Our target is the bacterial molybdenum cofactor biosynthesis protein MoaD: MSVIVRIPTALRKITADQDRVPADGASLSQCIASLETSYPGLKERLCDEAGEIRRFVNVYVNGEDVRFLQGLATPLNDGDEVSIVPAVAGGRTAWP

Our starting binder is a nanobody, numbered sequentially rather than by an antibody scheme: QVQLQESGGGLVQPGGSLRLSCAASGRISSNDVKSWFRQAPGKEREFVAVALLSLDLIFYADSVQGRFTVSRDDAKNTVYLQMNSLKPEDTAVYYCAIEPEESSGLEYAYWGQGTQVTVSS

The site centers on the target's Arg54, Arg55 and Phe56, flanked by helical residues such as Leu11, Glu44 and Arg45, and by the tail from Pro86 onward. The nanobody's CDR2 covers Phe56 and the helices, CDR3 reaches Arg55, and the framework meets the tail. Every structure and every effect on binding here is computed, not measured.

We begin with L57F and F59N in CDR2, and E107D in CDR3. Leu57 rests against target Leu11, Arg45 and Phe56, Phe59 covers a patch including Pro8 and Pro86, and Glu107 grazes Ala94. On this prediction, the replacements would make binding much weaker. No reliable pose emerges, perhaps because polar asparagine cannot substitute for a broad hydrophobic ring.

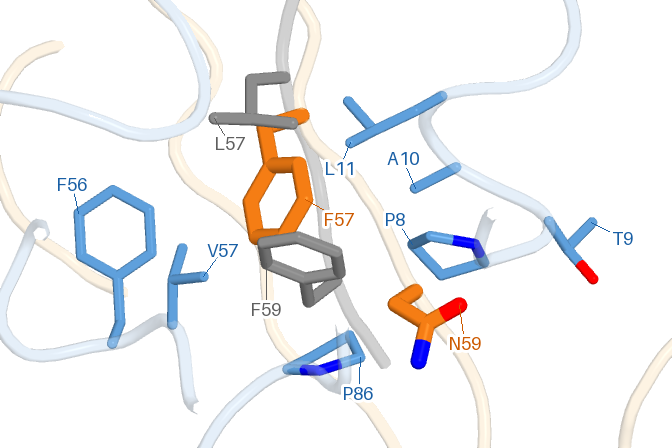
F59N and L57F near target Ala10, Phe56 and Pro86, with old side chains gray, new ones orange and target residues blue. The close-ups each come from a single predicted structure, whose polar contacts are dashed; the text goes by what most predictions agree on, which may be fewer bonds.

Next come S35G, L52V, L55W and D56T. On the target, Ser35 brushes Arg55, Leu52 contacts Arg54 and Phe56, Leu55 contacts Glu44 and Arg45, and Asp56 forms a salt bridge with Lys13. Evaluated together, they badly hurt predicted binding. The placement becomes uncertain; tryptophan's bulk or the missing charge could be responsible.

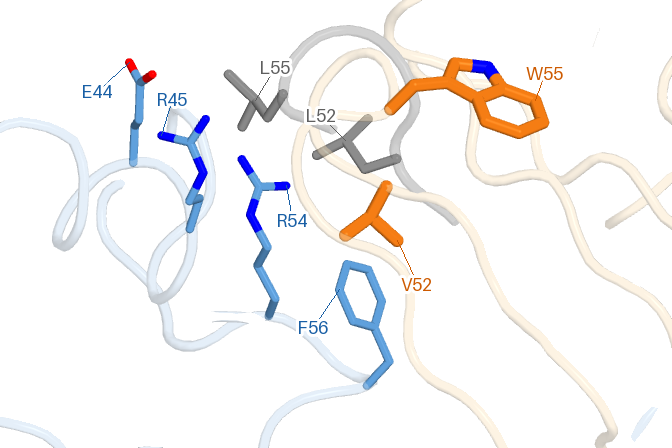
L55W and L52V laid onto the earlier pose, beside target Glu44, Arg45, Arg54 and Phe56.

Now take L55F, D56E and L57G, along the CDR2 stretch facing the target's helices and Lys13. Our calculations indicate that they strongly disfavor complex formation. We get no dependable structure. Glutamate keeps the charge, but glycine removes a whole hydrophobic side chain, a plausible cost.

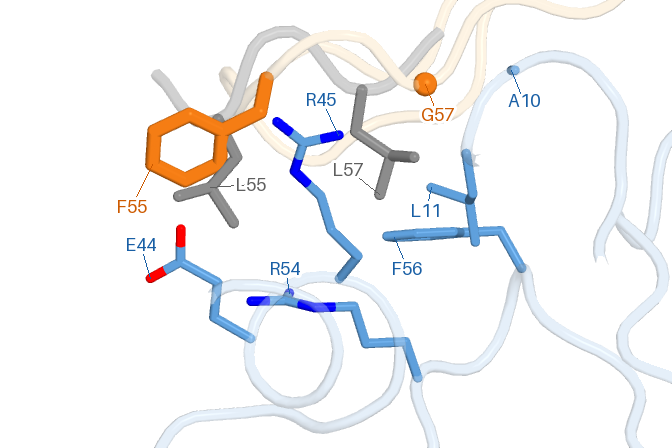
L55F and L57G near target Leu11, Glu44, Arg45 and Phe56.

V33D in CDR1 and L52D replace two side chains lying against target Phe56. Binding is predicted to be far weaker. The binder finds no convincing position, possibly because carboxylates must shed water to sit against an aromatic ring.

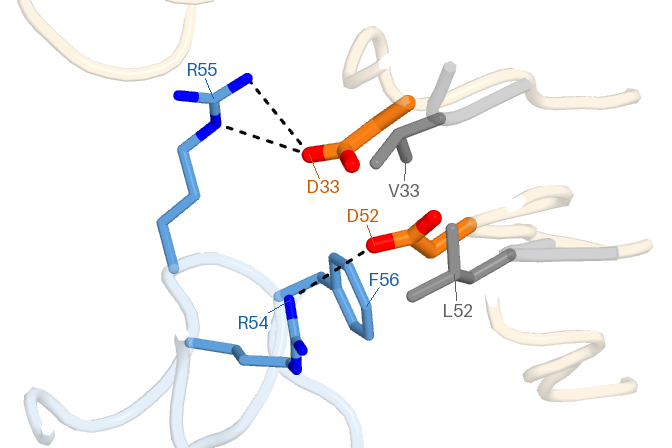
V33D and L52D beside target Arg54, Arg55 and Phe56.

With L52F and D56N, we enlarge the leucine touching target Arg54 and Phe56 and neutralize the partner of Lys13. In the evaluation, this hurts computed binding severely. Without a trustworthy pose, we cannot separate crowding from the loss of a salt bridge.

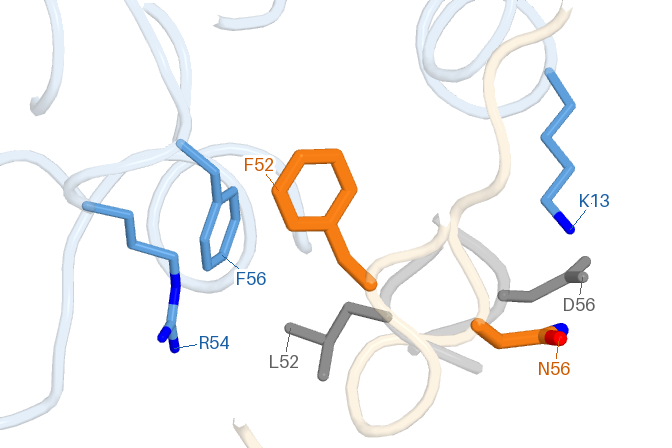
L52F and D56N near target Lys13, Arg54 and Phe56.

V33L, L52Y and L57F enlarge three residues surrounding target Phe56. The calculations put complex formation at a large disadvantage. No clear arrangement results, which suggests limited room around that ring.

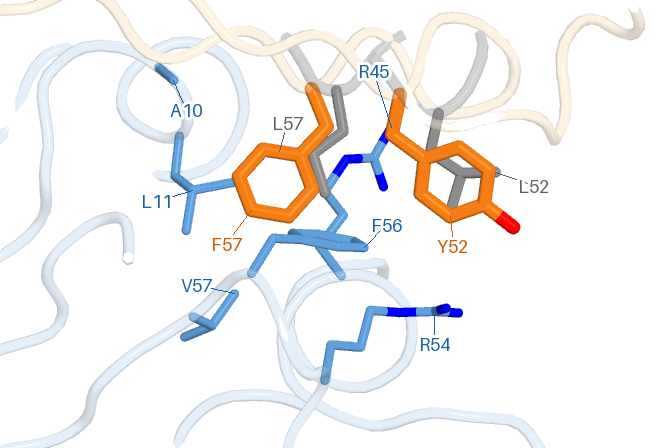
L57F and L52Y near target Leu11, Arg54 and Phe56.

Over in CDR3, we try E101D and S104P. Glu101 sits near a like charge, target Glu49, while Ser104 has no lasting contact. On this prediction, binding would be about the same, so the incumbent, our best design so far, stays. Neither new residue engages the target. The likely repulsion disappears, but so does a hydrogen bond from framework Arg45 to target Thr93, and these may cancel.

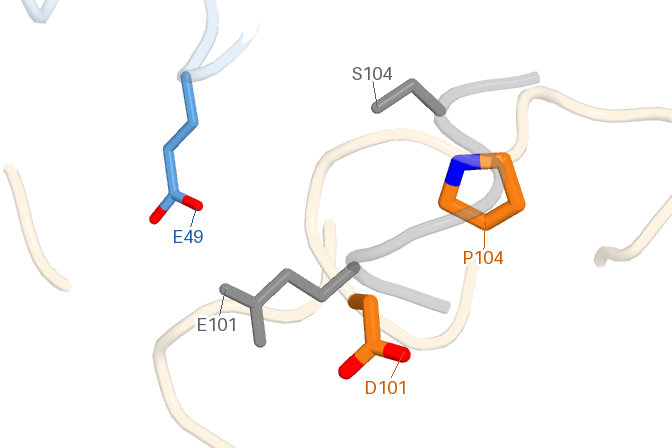
E101D and S104P with target Glu49.

V33Y and L57I alter the valine on target Phe56 and the leucine on Leu11, Arg45 and Phe56. Predicted binding suffers greatly. The pose is unresolved; tyrosine may be too large, or isoleucine's branching may fit poorly.

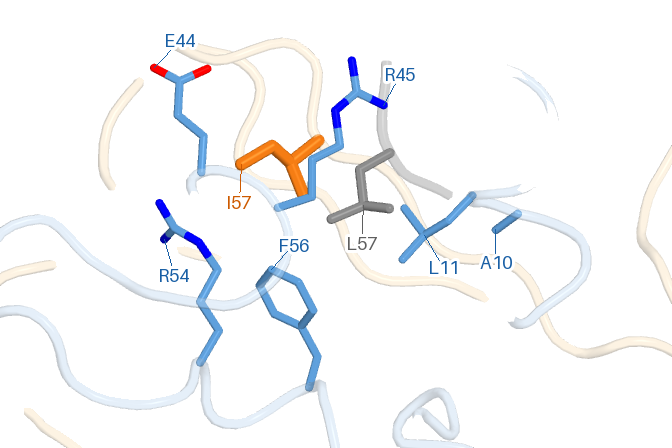
L57I near target Leu11, Arg45 and Phe56.

Consider V50W in CDR2, with E99S, E107R and Y108F in CDR3. Val50 touches target Phe56, Glu99 pairs with Arg55, Glu107 skims Ala94, and Tyr108 makes no consistent contact. Our calculations indicate that this set favors complex formation, and it becomes the incumbent. The pose shifts, and Trp50 spans target Phe56 and Val88, while the other new residues make no stable contact. Binder Ser104 now meets target Arg55, but Val33 leaves Phe56 and the framework releases Thr93. The larger hydrophobic surface may outweigh the lost salt bridge, though no variant tests tryptophan alone.

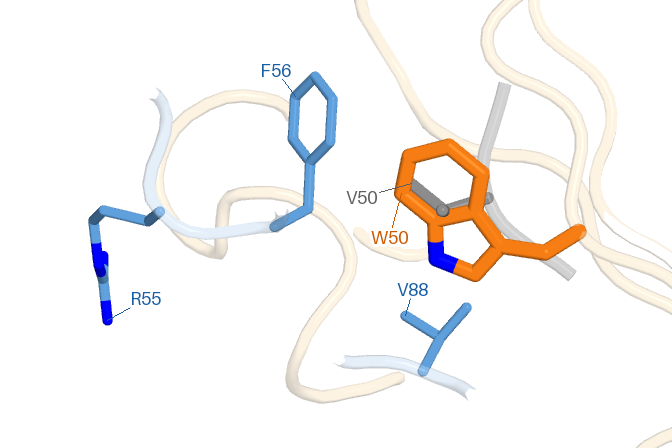
V50W with target Arg55, Phe56 and Val88.

On that background come S104G and A109P. Ser104 lies against target Arg55, and Ala109 has no regular partner. Binding is predicted to be stronger, and we keep both. Gly104 only skims target Arg55 and Phe56, and Pro109 remains unengaged, but binder Leu106 gains target Ala87. Glycine's freedom and proline's rigidity may together reshape CDR3.

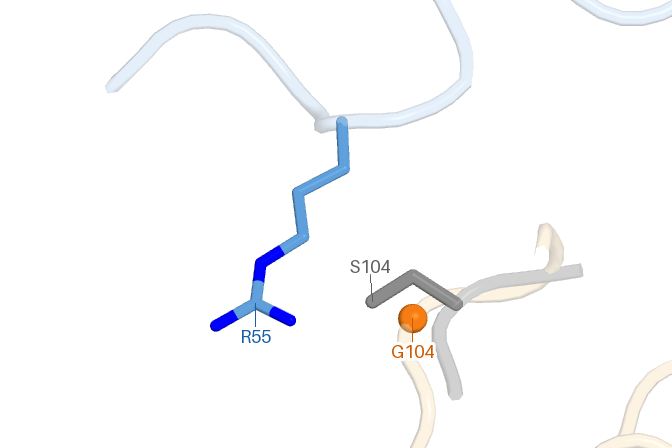
S104G beside target Arg55.

Then we have L55V and R107L. Leu55 contacts target Glu44 and Arg45, with a backbone hydrogen bond to the latter; Arg107 has no persistent contact. On evaluation, the pair sharply reduces predicted binding. Val55 preserves those interactions and Leu107 reaches target Ala94, while binder Leu106 loses Ala87. These small differences do not explain so large a drop.

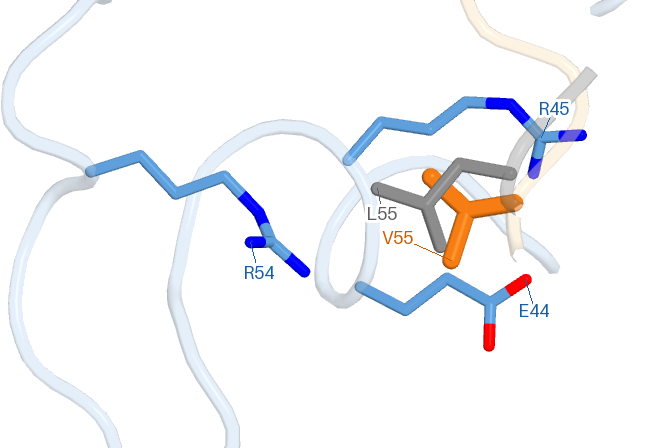
L55V beside target Glu44, Arg45 and Arg54.

Another variant combines L55N, I58R, F108W and P109M. In the incumbent, Leu55 meets target Glu44 and Arg45, Ile58 grazes Ala10, Phe108 now rests on Trp95, and Pro109 has no steady partner. The calculations weigh heavily against complex formation. No credible pose remains, perhaps because CDR2 turns more polar just as CDR3 loses its proline.

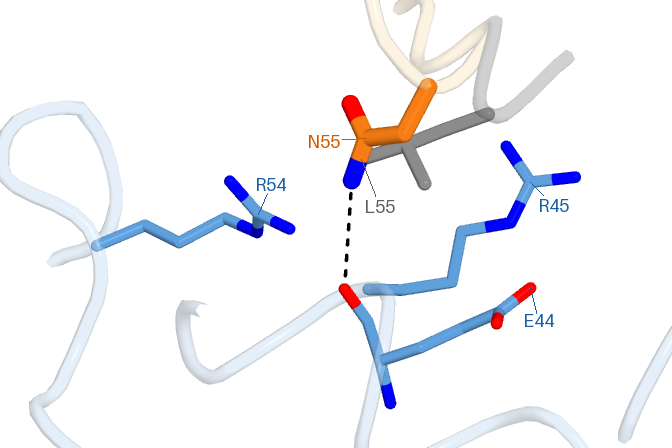
L55N near target Glu44, Arg45 and Arg54.

L55M, L57P and F108V change that same Leu55, the leucine now on target Ala10, Leu11 and Phe56, and the ring on Trp95. These would make predicted binding far weaker. The complex is poorly defined; proline could distort CDR2, and valine offers less surface than phenylalanine.

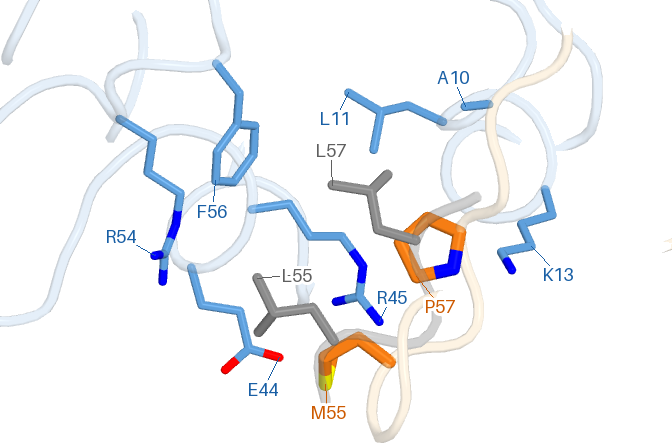
L55M and L57P laid onto the earlier pose, near target Leu11, Glu44, Arg45 and Phe56.

Now L55V is joined by G105S and L106R. Leu55 still meets target Glu44 and Arg45, Gly105 has no firm contact, and Leu106 touches Arg55, Phe56 and Ala87. The evaluation shows that they help predicted binding, and all three enter the incumbent. The pose shifts again, with Val55 keeping the leucine's contacts. Ser105 makes a backbone hydrogen bond to target Arg55. Arg106 lies along target Phe56 and Ala87 and hydrogen-bonds to Asn58 and the Arg55 backbone, despite nearby Arg67. Binder Val33 regains target Phe56 as Leu52 leaves it, and framework Phe37 and Phe47 meet Ala89 as contacts with Val88 fade.

Arginine plausibly suits this spot because its stem packs while its tip donates hydrogen bonds. Since L55V appears in both a predicted loss and a predicted gain, its companions probably make the difference.

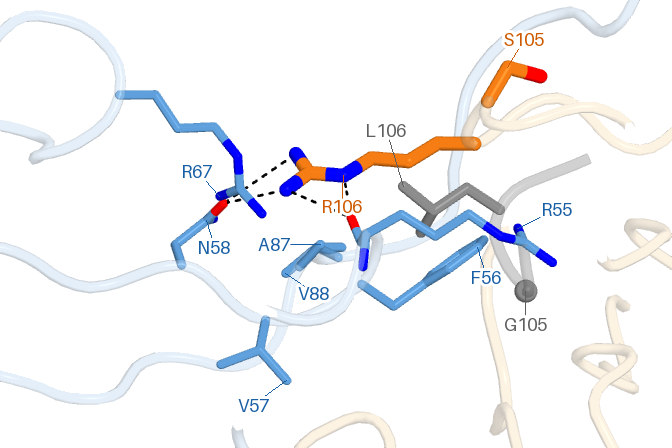
L106R and G105S among target Arg55, Phe56, Asn58, Arg67 and Ala87.

In CDR1 we try I28T and N31S. Ile28 has no sustained contact, and Asn31 just reaches target Arg55. Our calculations find them roughly neutral toward complex formation, and the incumbent stands. Their contacts are unchanged, as we might expect at the periphery.

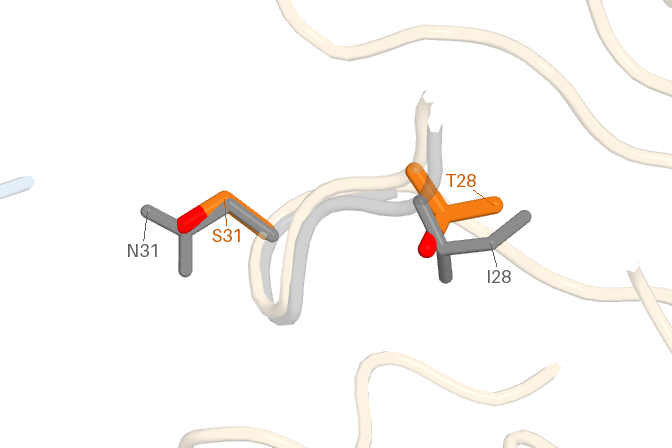
N31S and I28T, with no target residue close enough to draw.

We turn to L57D, P100E, F108Q and Y110Q. Leu57 touches target Leu11, Pro100 has a backbone hydrogen bond to Arg55, Phe108 now contacts Phe56 and Ala89, and Tyr110 has no fixed partner. On this prediction, binding would be much weaker. No secure pose is found, likely because polar groups replace hydrophobic contacts on both loops.

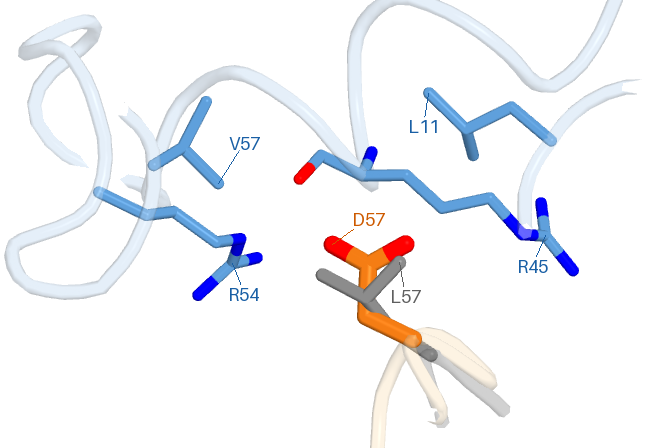
L57D laid onto the earlier pose, near target Leu11, Arg45, Arg54 and Val57.

The best design overall therefore carries V50W, L55V, E99S, S104G, G105S, L106R, E107R, Y108F and A109P. It is predicted to bind far better than the start, with moderate confidence in its interface: QVQLQESGGGLVQPGGSLRLSCAASGRISSNDVKSWFRQAPGKEREFVAWALLSVDLIFYADSVQGRFTVSRDDAKNTVYLQMNSLKPEDTAVYYCAISPEESGSRRFPYWGQGTQVTVSS

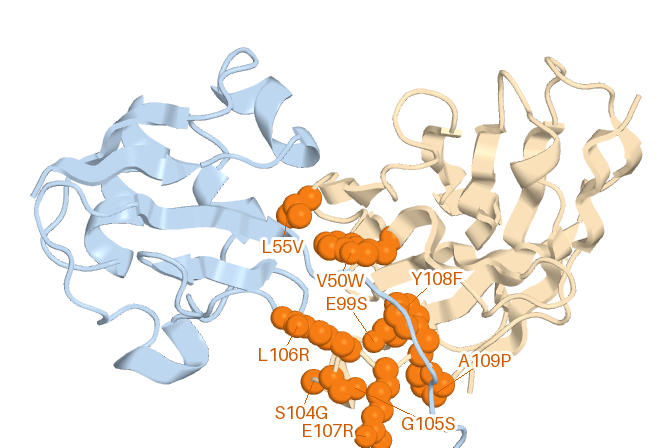
The final complex, target pale blue and binder pale orange, with side chains that differ from the start as orange spheres.

So what does this target want? The predictions favor hydrophobic cover for its Phe56, supplied by binder Val33, Trp50 and Phe108 and the stem of Arg106. They favor hydrogen bonds to its Arg55, largely through backbone atoms, from binder Ser99, Pro100, Ser105 and Arg106; the original salt bridge there appears dispensable. Along the target's tail they favor aromatics: binder Trp50 and Phe59 on Pro86, Phe37 and Phe47 on Ala89, and Trp111 on Trp95.

In CDR2, they favor leucine at 52 and 57, and leucine or valine at 55. They argue against extra bulk or acidic groups at 33, 52 and 57, against glycine or proline at 57, and against giving up the rings at 59 and 108. Because replacements always come in groups here, those cautions apply most firmly to the combinations tried.